Reading an antibody interface one substitution at a time: an Fv against a bacterial monooxygenase

The target is an antibiotic biosynthesis monooxygenase from Streptosporangiaceae, possibly one domain of a longer protein. The binder is an antibody Fv, with a heavy chain variable domain (HC) and a light chain variable domain (LC). The structures and the binding outcomes here are all computed from predicted interfaces; nothing has been measured in a laboratory.

Target sequence: MTVRVLLRYRGSEDEIGAAFHTISRKLQGTPGLLGSELWRDIGDSRAFVVSSEWTSREAFDTWERGPDHKATTQPLRPYHDSAGGRAFELVEVVAAYR

Starting design, HC then LC: VH: EVKLVESEGGLVQPGSSMKFSCTASGFYFEYWDMAWVRQVPGKGLEWVANIAHNGSDIDYLDSLKSRFIISRDNAKNILYLQMSSLKSEDTATYYCARLDLADYFMYWGQGTTLTVSS VL: DIVMTQSQKFMSTSVGDRVSVTCKASQNIPHLSAWYQQKPGQSPKALIYSTSTRLSGVPDRFTGSGSGTDFTLTINNVQSEDLAYFCQQYYNDKMTFGGGTKLEIK

Predicted starting complex, target first:
Amino acid sequence: MTVRVLLRYRGSEDEIGAAFHTISRKLQGTPGLLGSELWRDIGDSRAFVVSSEWTSREAFDTWERGPDHKATTQPLRPYHDSAGGRAFELVEVVAAYR
Amino acid sequence: EVKLVESEGGLVQPGSSMKFSCTASGFYFEYWDMAWVRQVPGKGLEWVANIAHNGSDIDYLDSLKSRFIISRDNAKNILYLQMSSLKSEDTATYYCARLDLADYFMYWGQGTTLTVSS
Amino acid sequence: DIVMTQSQKFMSTSVGDRVSVTCKASQNIPHLSAWYQQKPGQSPKALIYSTSTRLSGVPDRFTGSGSGTDFTLTINNVQSEDLAYFCQQYYNDKMTFGGGTKLEIK
């Protein structure tokens, strides 16, 4: 089943947005990546989430183990927000409606 | 509260081996990259190694990678550093640290001292 | 590897002073990963990450600034426990630290 990876960031929208676009251009064509979104918290204009959707856990794990993932994600790493007890969230989509 | 507790240090002879462990609590260990950082007394900090949250991606200081092995046991919440062919220049305080995705260390252990005496 | 240079190993100062601790990278980096304080017998403590973002619980007398190769930790109202400060980068896959700056409090 598809999975979502959620990462939290804090900073200015301009810097985080530019970083997200740079990363997204490099990720085009990545096997198993279905898409990604940048979310801004409505109550806190400096809080953001990147949500990526993958065809499977295995597709995400394969990409994460690959040689390029650290360099590709570097533009967002300075803004990472570790407020929770997890560096990222990984969830399986068990139901959806359109 | 986040805690990182390194195993007991020691005094060893050159050429010996030693293994440090670091027990983690107060956070979801398997969601965090981890690192070892060392410090010679009165000198700066030196990065030793990083290991990804799932154990798959490992980086070492180039001069150490033939002799040092970082590993982790996510079921037990333990980080390890296996050191072999120890030299006098490996004498240092070794810190277990949690690596933030922003590439810094918010949480450090208390440190454990290795002395390699000739 | 990116070499981080803290050109002043020691700085003489007094309680209440304002001091600037500098850190220079051997090449442009998008951000300085962190500034650390270390007191005798203690583990390093992160003060500032991503050049200028102060961690929770760190007094506002600590400020981070800079860009490119030049980064500064400014300490207002120096206190008797403000002893040693280190910068750190991790832009490439090799992490490096500055050699440190120790305040000598008169």
């Amino acid at each position: 089943m598809t999975v979502r990876v959620l990462l939290r960031y804090r900073g200015s929208e301009d810097e985080i947005g530019a970083a997200f676009h740079t990363i997204s251009r490099k990720l085009q064509g990545t096997p198993g990546l279905l898409g990604s979104e940048l979310w801004r918290d409505i109550g806190d204009s400096r809080a953001f989430v990147v949500s990526s959707e993958w065809t499977s856990r295995e597709a995400f794990d394969t990409w994460e183990r690959g040689p390029d993932h650290k360099a590709t994600t570097q533009p967002l790493r300075p803004y990472h927000d570790s407020a929770g007890g997890r560096a990222f969230e990984l969830v399986e989509v068990v139901a959806a409606y359109r | 509260e986040v805690k990182l507790v390194e195993s007991e240090g020691g005094l060893v002879q050159p050429g010996s081996s030693m293994k440090f462990s670091c027990t983690a609590s107060g956070f979801y260990f398997e969601y965090w990259d981890m690192a070892w950082v060392r410090q010679v007394p009165g000198k700066g900090l030196e990065w030793v190694a990083n290991i990804a949250h799932n154990g798959s991606d490992i980086d070492y200081l180039d001069s150490l990678k033939s002799r040092f092995i970082i590993s982790r046991d996510n079921a037990k919440n333990i980080l390890y550093l296996q050191m072999s062919s120890l030299k006098s220049e490996d004498t240092a305080t070794y810190y277990c640290a949690r690596l933030d995705l922003a590439d810094y260390f918010m949480y450090w252990g208390q440190g454990t001292t290795l002395t390699v005496s000739s | 590897d990116i070499v981080m240079t803290q050109s002043q190993k020691f700085m003489s100062t007094s309680v209440g002073d304002r001091v600037s601790v500098t850190c220079k990278a051997s090449q442009n980096i998008p951000h300085l990963s962190a500034w650390y304080q270390q007191k005798p017998g203690q583990s390093p403590k992160a003060l500032i990450y991503s050049t200028s973002t102060r961690l929770s619980g760190v007094p506002d007398r600590f400020t981070g600034s800079g860009s490119g190769t030049d980064f500064t930790l400014t300490i207002n109202n120096v206190q008797s426990e403000d002893l040693a400060y280190f910068c750190q980068q991790y832009y490439n896959d090799k992490m490096t630290f500055g050699g440190g700056t120790k305040l000598e409090i008169k």

Residues are numbered sequentially along each chain, not by an antibody numbering scheme.

The modelled site on the target is rich in positive charge, with Arg65, Lys70, Arg77 and Arg86, alongside the acidic Glu64 and a stretch running from Pro78 to Phe88. HC does most of the work. In CDR-H1, Tyr28, Tyr31 and Trp32 pack around target Arg86, and the Trp32 side chain also hydrogen-bonds to the backbone of Gly85. In CDR-H2, His53 and Asn54 hydrogen-bond to Glu64, while Asp57 and Asp59 form salt bridges with Lys70. In CDR-H3, Asp100 hydrogen-bonds to His80 and Ser82, Leu101 packs on His80 and Ala87, and Asp103 pairs with Arg77. LC adds a smaller patch, where His31 and Ser50 meet Pro78 and Tyr91 meets Gln74. This design is the first reference. Each candidate below carries two substitutions, so its outcome belongs to the pair.

The first candidate is HC Y31R + LC D93E. It is predicted to bind more weakly than the starting design, which stays the reference. HC Tyr31, in CDR-H1, packs on target Arg86 and Phe88. Arg31 still touches both, but it brings a positive charge close to Arg86, and that repulsion is a likely reason for the loss. LC residue 93, in CDR-L3, has no steady contact before or after.

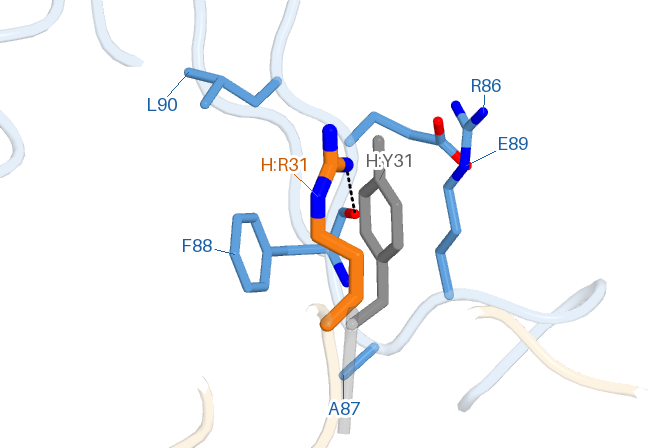
Close-up of HC Y31R near target Arg86 and Phe88, with the old side chain in gray, the new one in orange and the target's residues in blue. Dashes in these pictures mark polar contacts in a single prediction; the text goes by what most predictions agree on, which may be fewer bonds.

Next comes HC Y31H + LC Y49G, also predicted to bind more weakly, so the reference is unchanged. His31 keeps its packing on Phe88 but loses Arg86, perhaps because its ring is smaller than that of Tyr. LC Tyr49, a framework residue, makes only marginal contact with Pro78 and His80, and Gly49 makes none. The hydrogen bond from HC Asp100 to His80 disappears as well.

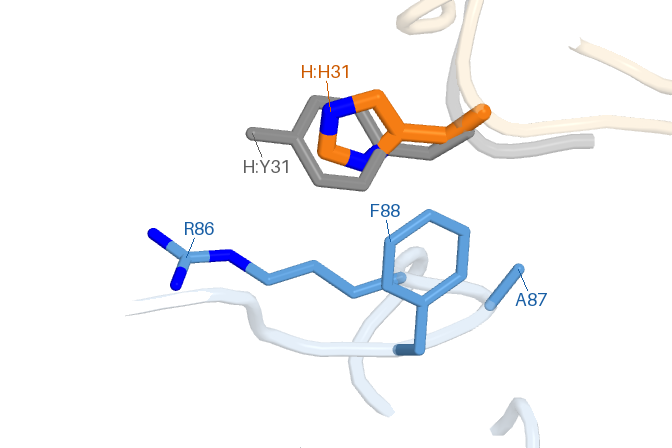
Close-up of HC Y31H beside target Arg86, Ala87 and Phe88.

The third candidate, HC Y31I + HC D57K, is predicted to bind far more weakly, and the reference stands. The model doesn't settle on a trustworthy placement for this variant, so its new contacts can't be read. What is at stake is clear from the reference: Tyr31 packs on Arg86 and Phe88, and Asp57 in CDR-H2 pairs with Lys70. Lys57 would put a positive charge where a negative one had faced Lys70, a plausible source of much of the harm.

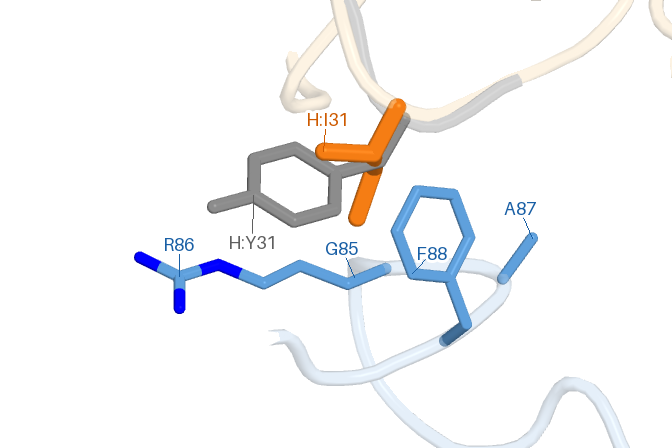
Close-up of HC Y31I, laid onto the earlier design's pose, with target Gly85, Arg86, Ala87 and Phe88.

HC Y28S + LC K94V follows. This pair is predicted to bind more tightly and becomes the new reference. In CDR-H1, Tyr28 packs on Gly85 and Arg86 and shares a backbone-to-backbone hydrogen bond with Gly85. Ser28 keeps that bond and gives up the packing. LC residue 94, in CDR-L3, has no steady contact either way. The contacts alone therefore don't explain the improvement.

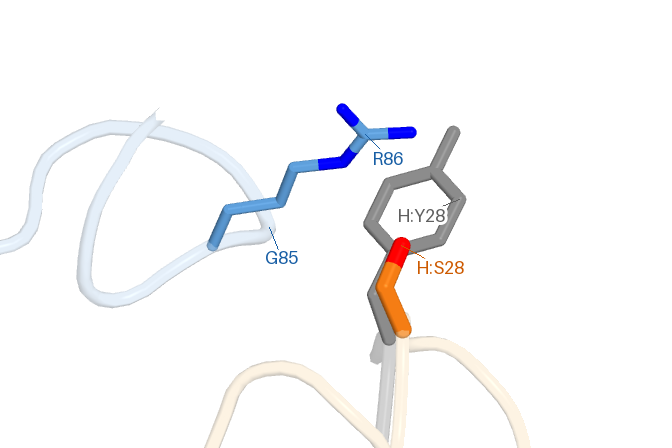
Close-up of HC Y28S at target Gly85 and Arg86.

On this new reference, HC W32F + HC D103Y is predicted to bind more weakly and is not carried forward. Phe32 packs on the same residues as Trp32, namely Ser82, Gly85, Arg86 and Ala87, but it lacks the polar group that let Trp bond to the backbone of Gly85. In CDR-H3, Tyr103 exchanges a salt bridge with Arg77 for a hydrogen bond and packing. New hydrogen bonds from HC Ser28 to Arg86 and from LC Tyr49 to the backbone of His80 don't make up the difference.

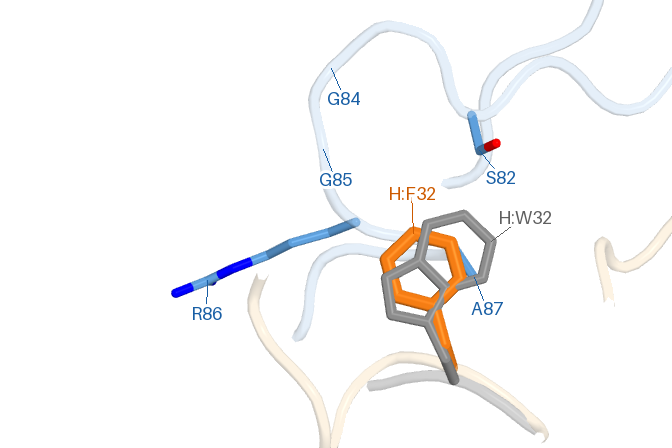
Close-up of HC W32F among target Ser82, Gly84, Gly85, Arg86 and Ala87.

HC W32S + LC S50M is predicted to bind far more weakly, leaving the reference in place. Ser32 has no steady contact with the target, so all of Trp32's packing goes; a side chain this small probably can't fill the space. LC Met50, in CDR-L2, packs on Pro78 and Tyr79 but loses Ser50's hydrogen bond to the backbone of Pro78. Several new CDR-H3 contacts, including one from HC Arg98 to the backbone of Gly85, aren't enough to compensate.

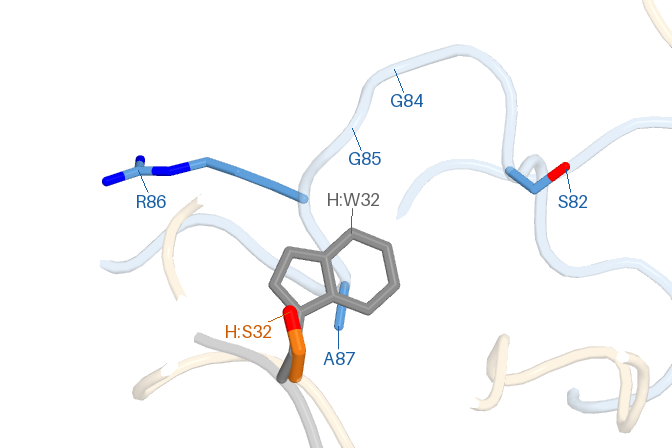
Close-up of HC W32S with target Ser82, Gly84, Gly85, Arg86 and Ala87.

At the same position, HC W32E + LC L32F is predicted to bind more tightly, and it becomes the reference. Glu32 packs on Arg86 and Ala87 and hydrogen-bonds to the backbone of Ala87, giving up Trp32's contacts with Ser82 and Gly85. A negative charge beside Arg86 is the likeliest advantage. Elsewhere, HC Ser28 hydrogen-bonds to Arg86, Asn54 packs on Arg65 and Tyr104 packs on Ser82. LC residue 32, in CDR-L1, has no steady contact as Leu or as Phe.

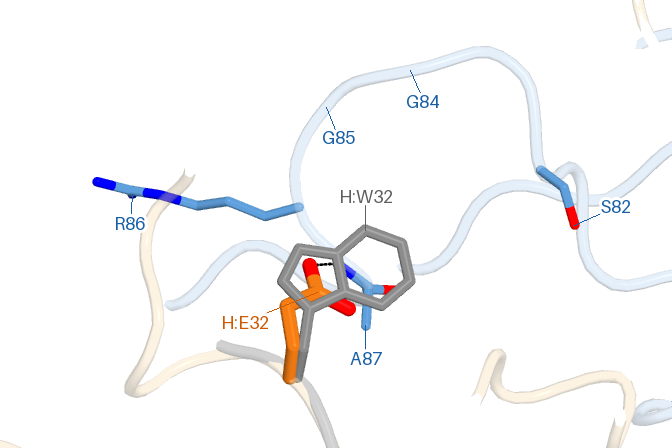
Close-up of HC W32E near target Ser82, Gly84, Gly85, Arg86 and Ala87.

HC D57N + HC L101P is predicted to bind about as well as the reference, which is kept. In this reference Asp57 packs on Lys70; Asn57 does the same and adds a hydrogen bond to the backbone of Glu64. Pro101 retains Leu101's packing on His80 and Ala87 but loses the hydrogen bond from its own backbone to Arg77. One gain and one loss may roughly cancel.

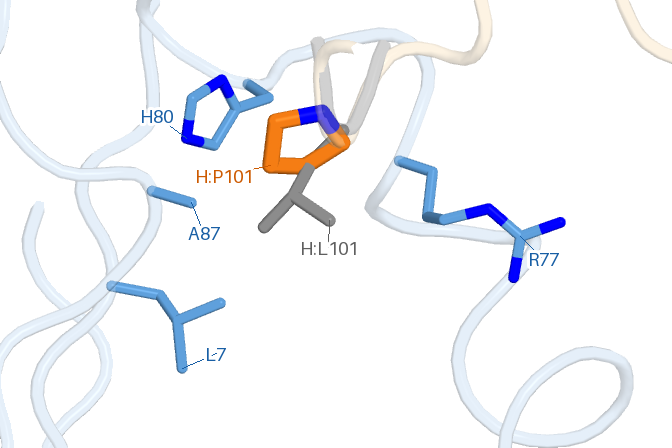
Close-up of HC L101P by target Leu7, Arg77, His80 and Ala87.

HC D57L + HC D100Y is predicted to bind far more weakly, so the reference remains. Leu57 leaves Lys70 and packs on Arg65. Tyr100 drops Asp100's hydrogen bonds to His80 and Ser82, packs on Gly85, Arg86 and Ala87, and bonds to the backbone of Gly85. The whole pose shifts, and both Ser28 and Tyr31 lose their hydrogen bonds to Arg86. Two acids have been removed from a basic site, which fits the poor result.

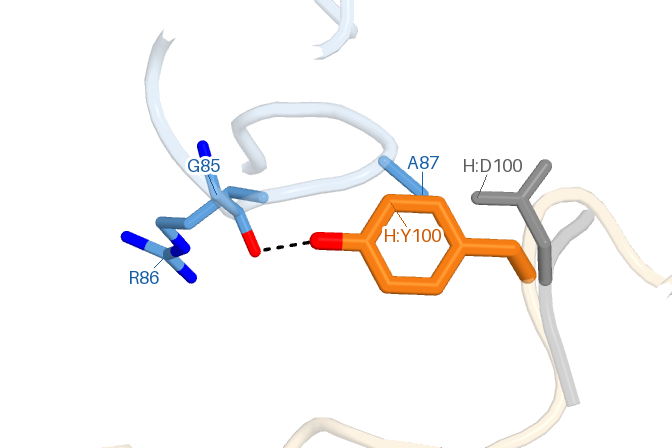
Close-up of HC D100Y with target Gly85, Arg86 and Ala87, the old binder laid onto the new pose.

HC Y31Q + LC H31D is predicted to bind far more weakly and is set aside. In the reference, HC Tyr31 packs on Arg86 and Phe88 and also hydrogen-bonds to Arg86. Gln31 touches only Phe88; without an aromatic ring, it has less to offer Arg86. LC His31, in CDR-L1, packs on Pro78, whereas Asp31 makes no steady contact. HC Ser28 also loses Arg86, and HC Asn54 loses its hydrogen bond to Glu64.

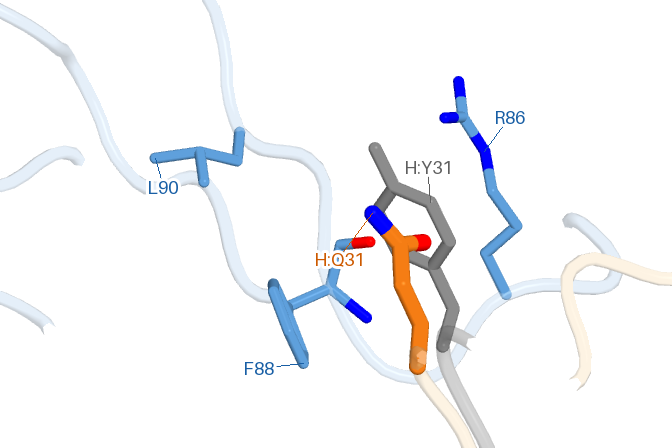
Close-up of HC Y31Q around target Arg86, Phe88 and Leu90.

HC L101R + LC Y49P is predicted to bind more weakly, with no change of reference. Arg101 gains a salt bridge with Glu64 and packing on Phe88, and keeps its other contacts, but its positive charge sits close to Arg77, which may offset the gain. LC Pro49 loses Tyr49's hydrogen bond to the backbone of His80 and its packing on Ser82. HC Tyr104 and Met106 also leave Ser82.

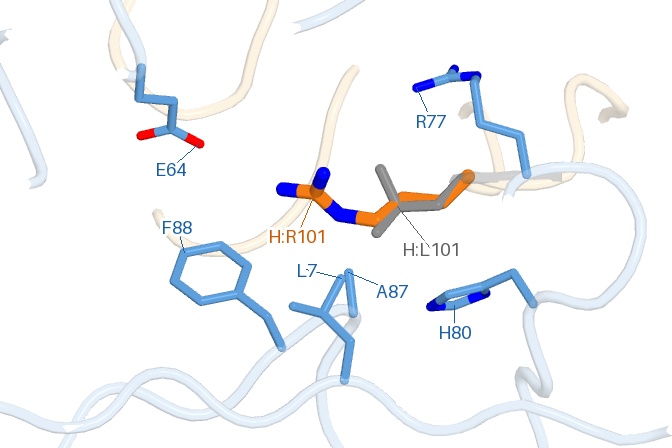
Close-up of HC L101R near target Leu7, Glu64, Arg77, His80, Ala87 and Phe88.

HC H53R + HC A102F is predicted to bind far more weakly, and the reference holds. Here too the model offers no reliable placement, so the new contacts are unknown. In the reference, His53 hydrogen-bonds to Glu64 and packs on Glu64 and Phe88, while Ala102 lies at the margin of Arg77, Pro78 and His80. Both replacements are larger, and crowding is possible, but the model can't confirm it.

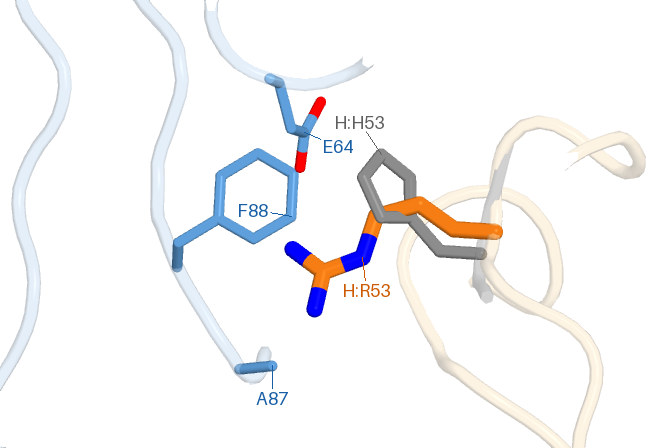
Close-up of HC H53R, laid onto the earlier design's pose, with target Glu64, Ala87 and Phe88.

HC E32M + LC S50T is predicted to bind far more weakly and is not adopted. Met32 packs on Gly85, Arg86 and Ala87, more neighbors than Glu32 had, yet it has neither the negative charge nor the hydrogen bond to the backbone of Ala87. That loss of polarity beside Arg86 is the probable cause. LC Thr50 keeps both of Ser50's contacts with Pro78. HC Tyr31 loses its hydrogen bond to Arg86, and Tyr104 loses Ser82.

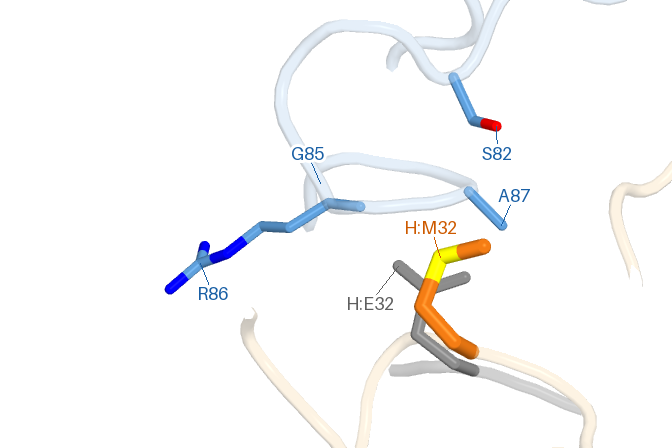
Close-up of HC E32M by target Ser82, Gly85, Arg86 and Ala87.

HC D103Y + LC T53R is predicted to bind more tightly and becomes the reference. Tyr103 packs on Arg77 in place of Asp103's salt bridge. LC Arg53, in CDR-L2, goes from no steady contact to packing on Tyr79 and hydrogen-bonding to the backbone of Arg10, despite lying close to the like charge of Arg46. HC Arg98 gains a hydrogen bond to the backbone of Gly85, while HC Tyr104 and Met106 leave Ser82. The new LC contacts may pay for the lost salt bridge, though the pair can't be separated.

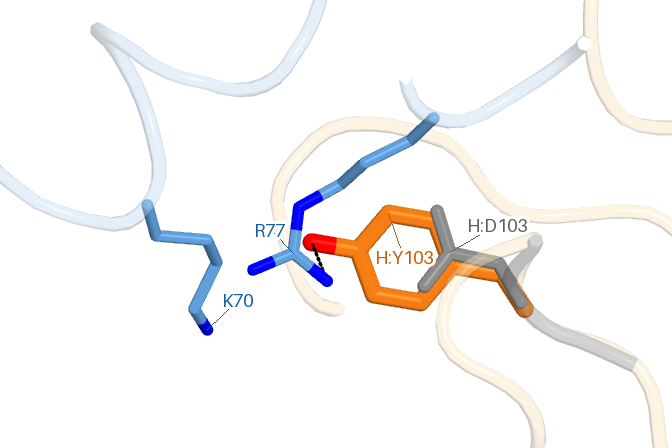
Close-up of HC D103Y beside target Lys70 and Arg77.

HC Y31L + HC D59W is predicted to bind far more weakly, so the reference is retained. Leu31 packs on Phe88 but loses both the packing and the hydrogen bond that Tyr31 gives Arg86. Trp59 barely reaches Lys70, where Asp59 had formed a salt bridge. Ser28 loses Arg86 too. Replacing an acid that faces a lysine with an uncharged ring probably costs a good deal.

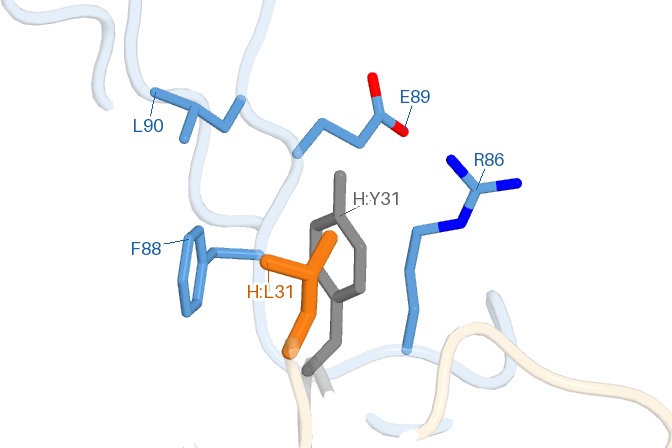
Close-up of HC Y31L with target Arg86, Phe88, Glu89 and Leu90.

HC E32Y + HC L101Y is predicted to bind far more weakly and leaves the reference as it was. Tyr32 packs on Gly85, Arg86 and Ala87 and hydrogen-bonds to the backbone of all three. Tyr101 packs on Leu7, Arg77 and His80 and bonds to Thr73, but leaves Ala87. Contacts are lost elsewhere: Ser28 to Arg86, Asn54 to Arg65, and Arg98 to Gly85. The missing negative charge at position 32 may matter more than the added contacts.

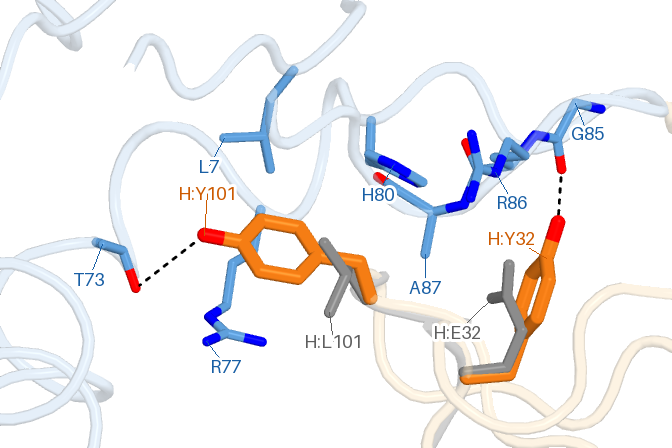
Close-up of HC L101Y and HC E32Y with target Leu7, Thr73, Arg77, His80, Gly85, Arg86 and Ala87.

That was the last candidate. The best design is therefore the one reached with HC D103Y + LC T53R. It carries HC Y28S, W32E and D103Y with LC L32F, T53R and K94V, and is predicted to bind far more tightly than the starting design.

Final design, HC then LC: VH: EVKLVESEGGLVQPGSSMKFSCTASGFSFEYEDMAWVRQVPGKGLEWVANIAHNGSDIDYLDSLKSRFIISRDNAKNILYLQMSSLKSEDTATYYCARLDLAYYFMYWGQGTTLTVSS VL: DIVMTQSQKFMSTSVGDRVSVTCKASQNIPHFSAWYQQKPGQSPKALIYSTSRRLSGVPDRFTGSGSGTDFTLTINNVQSEDLAYFCQQYYNDVMTFGGGTKLEIK

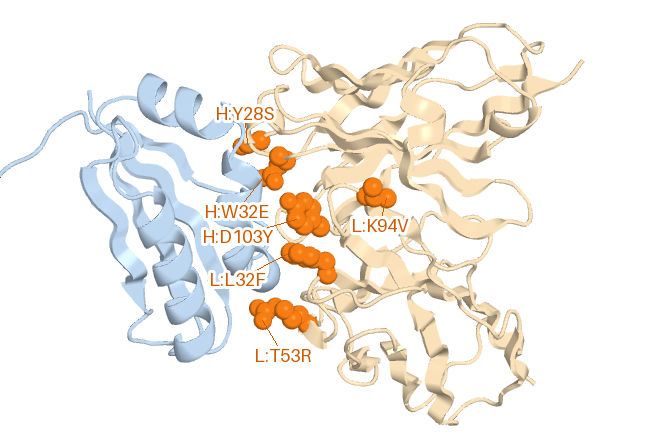
The whole final complex, with the target in pale blue, the binder in pale orange and the side chains that differ from the start as orange spheres.

What does this target want from a binder? Above all, the predictions favor negative charge facing its basic patch. At HC 32, Glu beside Arg86 is preferred; Trp was outranked by it, and Phe, Ser, Met and Tyr all sat in weaker pairs, even where they packed well. At HC 57 and 59, acids suit Lys70. Asn at 57 was tolerated, while Lys and Leu at 57 and Trp at 59 came with large predicted losses. HC Asp100 also looks worth keeping, though its only replacement was tested together with D57L.

HC 31 favors Tyr, whose ring reaches both Arg86 and Phe88. Arg, His, Ile, Gln and Leu all fell in weaker pairs. HC 28 accepts a small Ser, which can hydrogen-bond to Arg86. HC 101 seems best left as Leu: Pro was neutral, and Arg and Tyr appeared in losing pairs. His53 and Ala102 are also safer kept, although they were changed only together. Tyr at HC 103 is less certain, having appeared in one weaker pair and one stronger one.

On LC, the predictions favor keeping His31 and Ser50 against Pro78 and Tyr49 near His80, and they support Arg53 reaching Arg10 and Tyr79. These lessons are tentative, since each substitution had a partner. The main things to avoid are positive charge near Arg86, Arg77 or Lys70, and trading a well-placed polar contact for extra packing alone.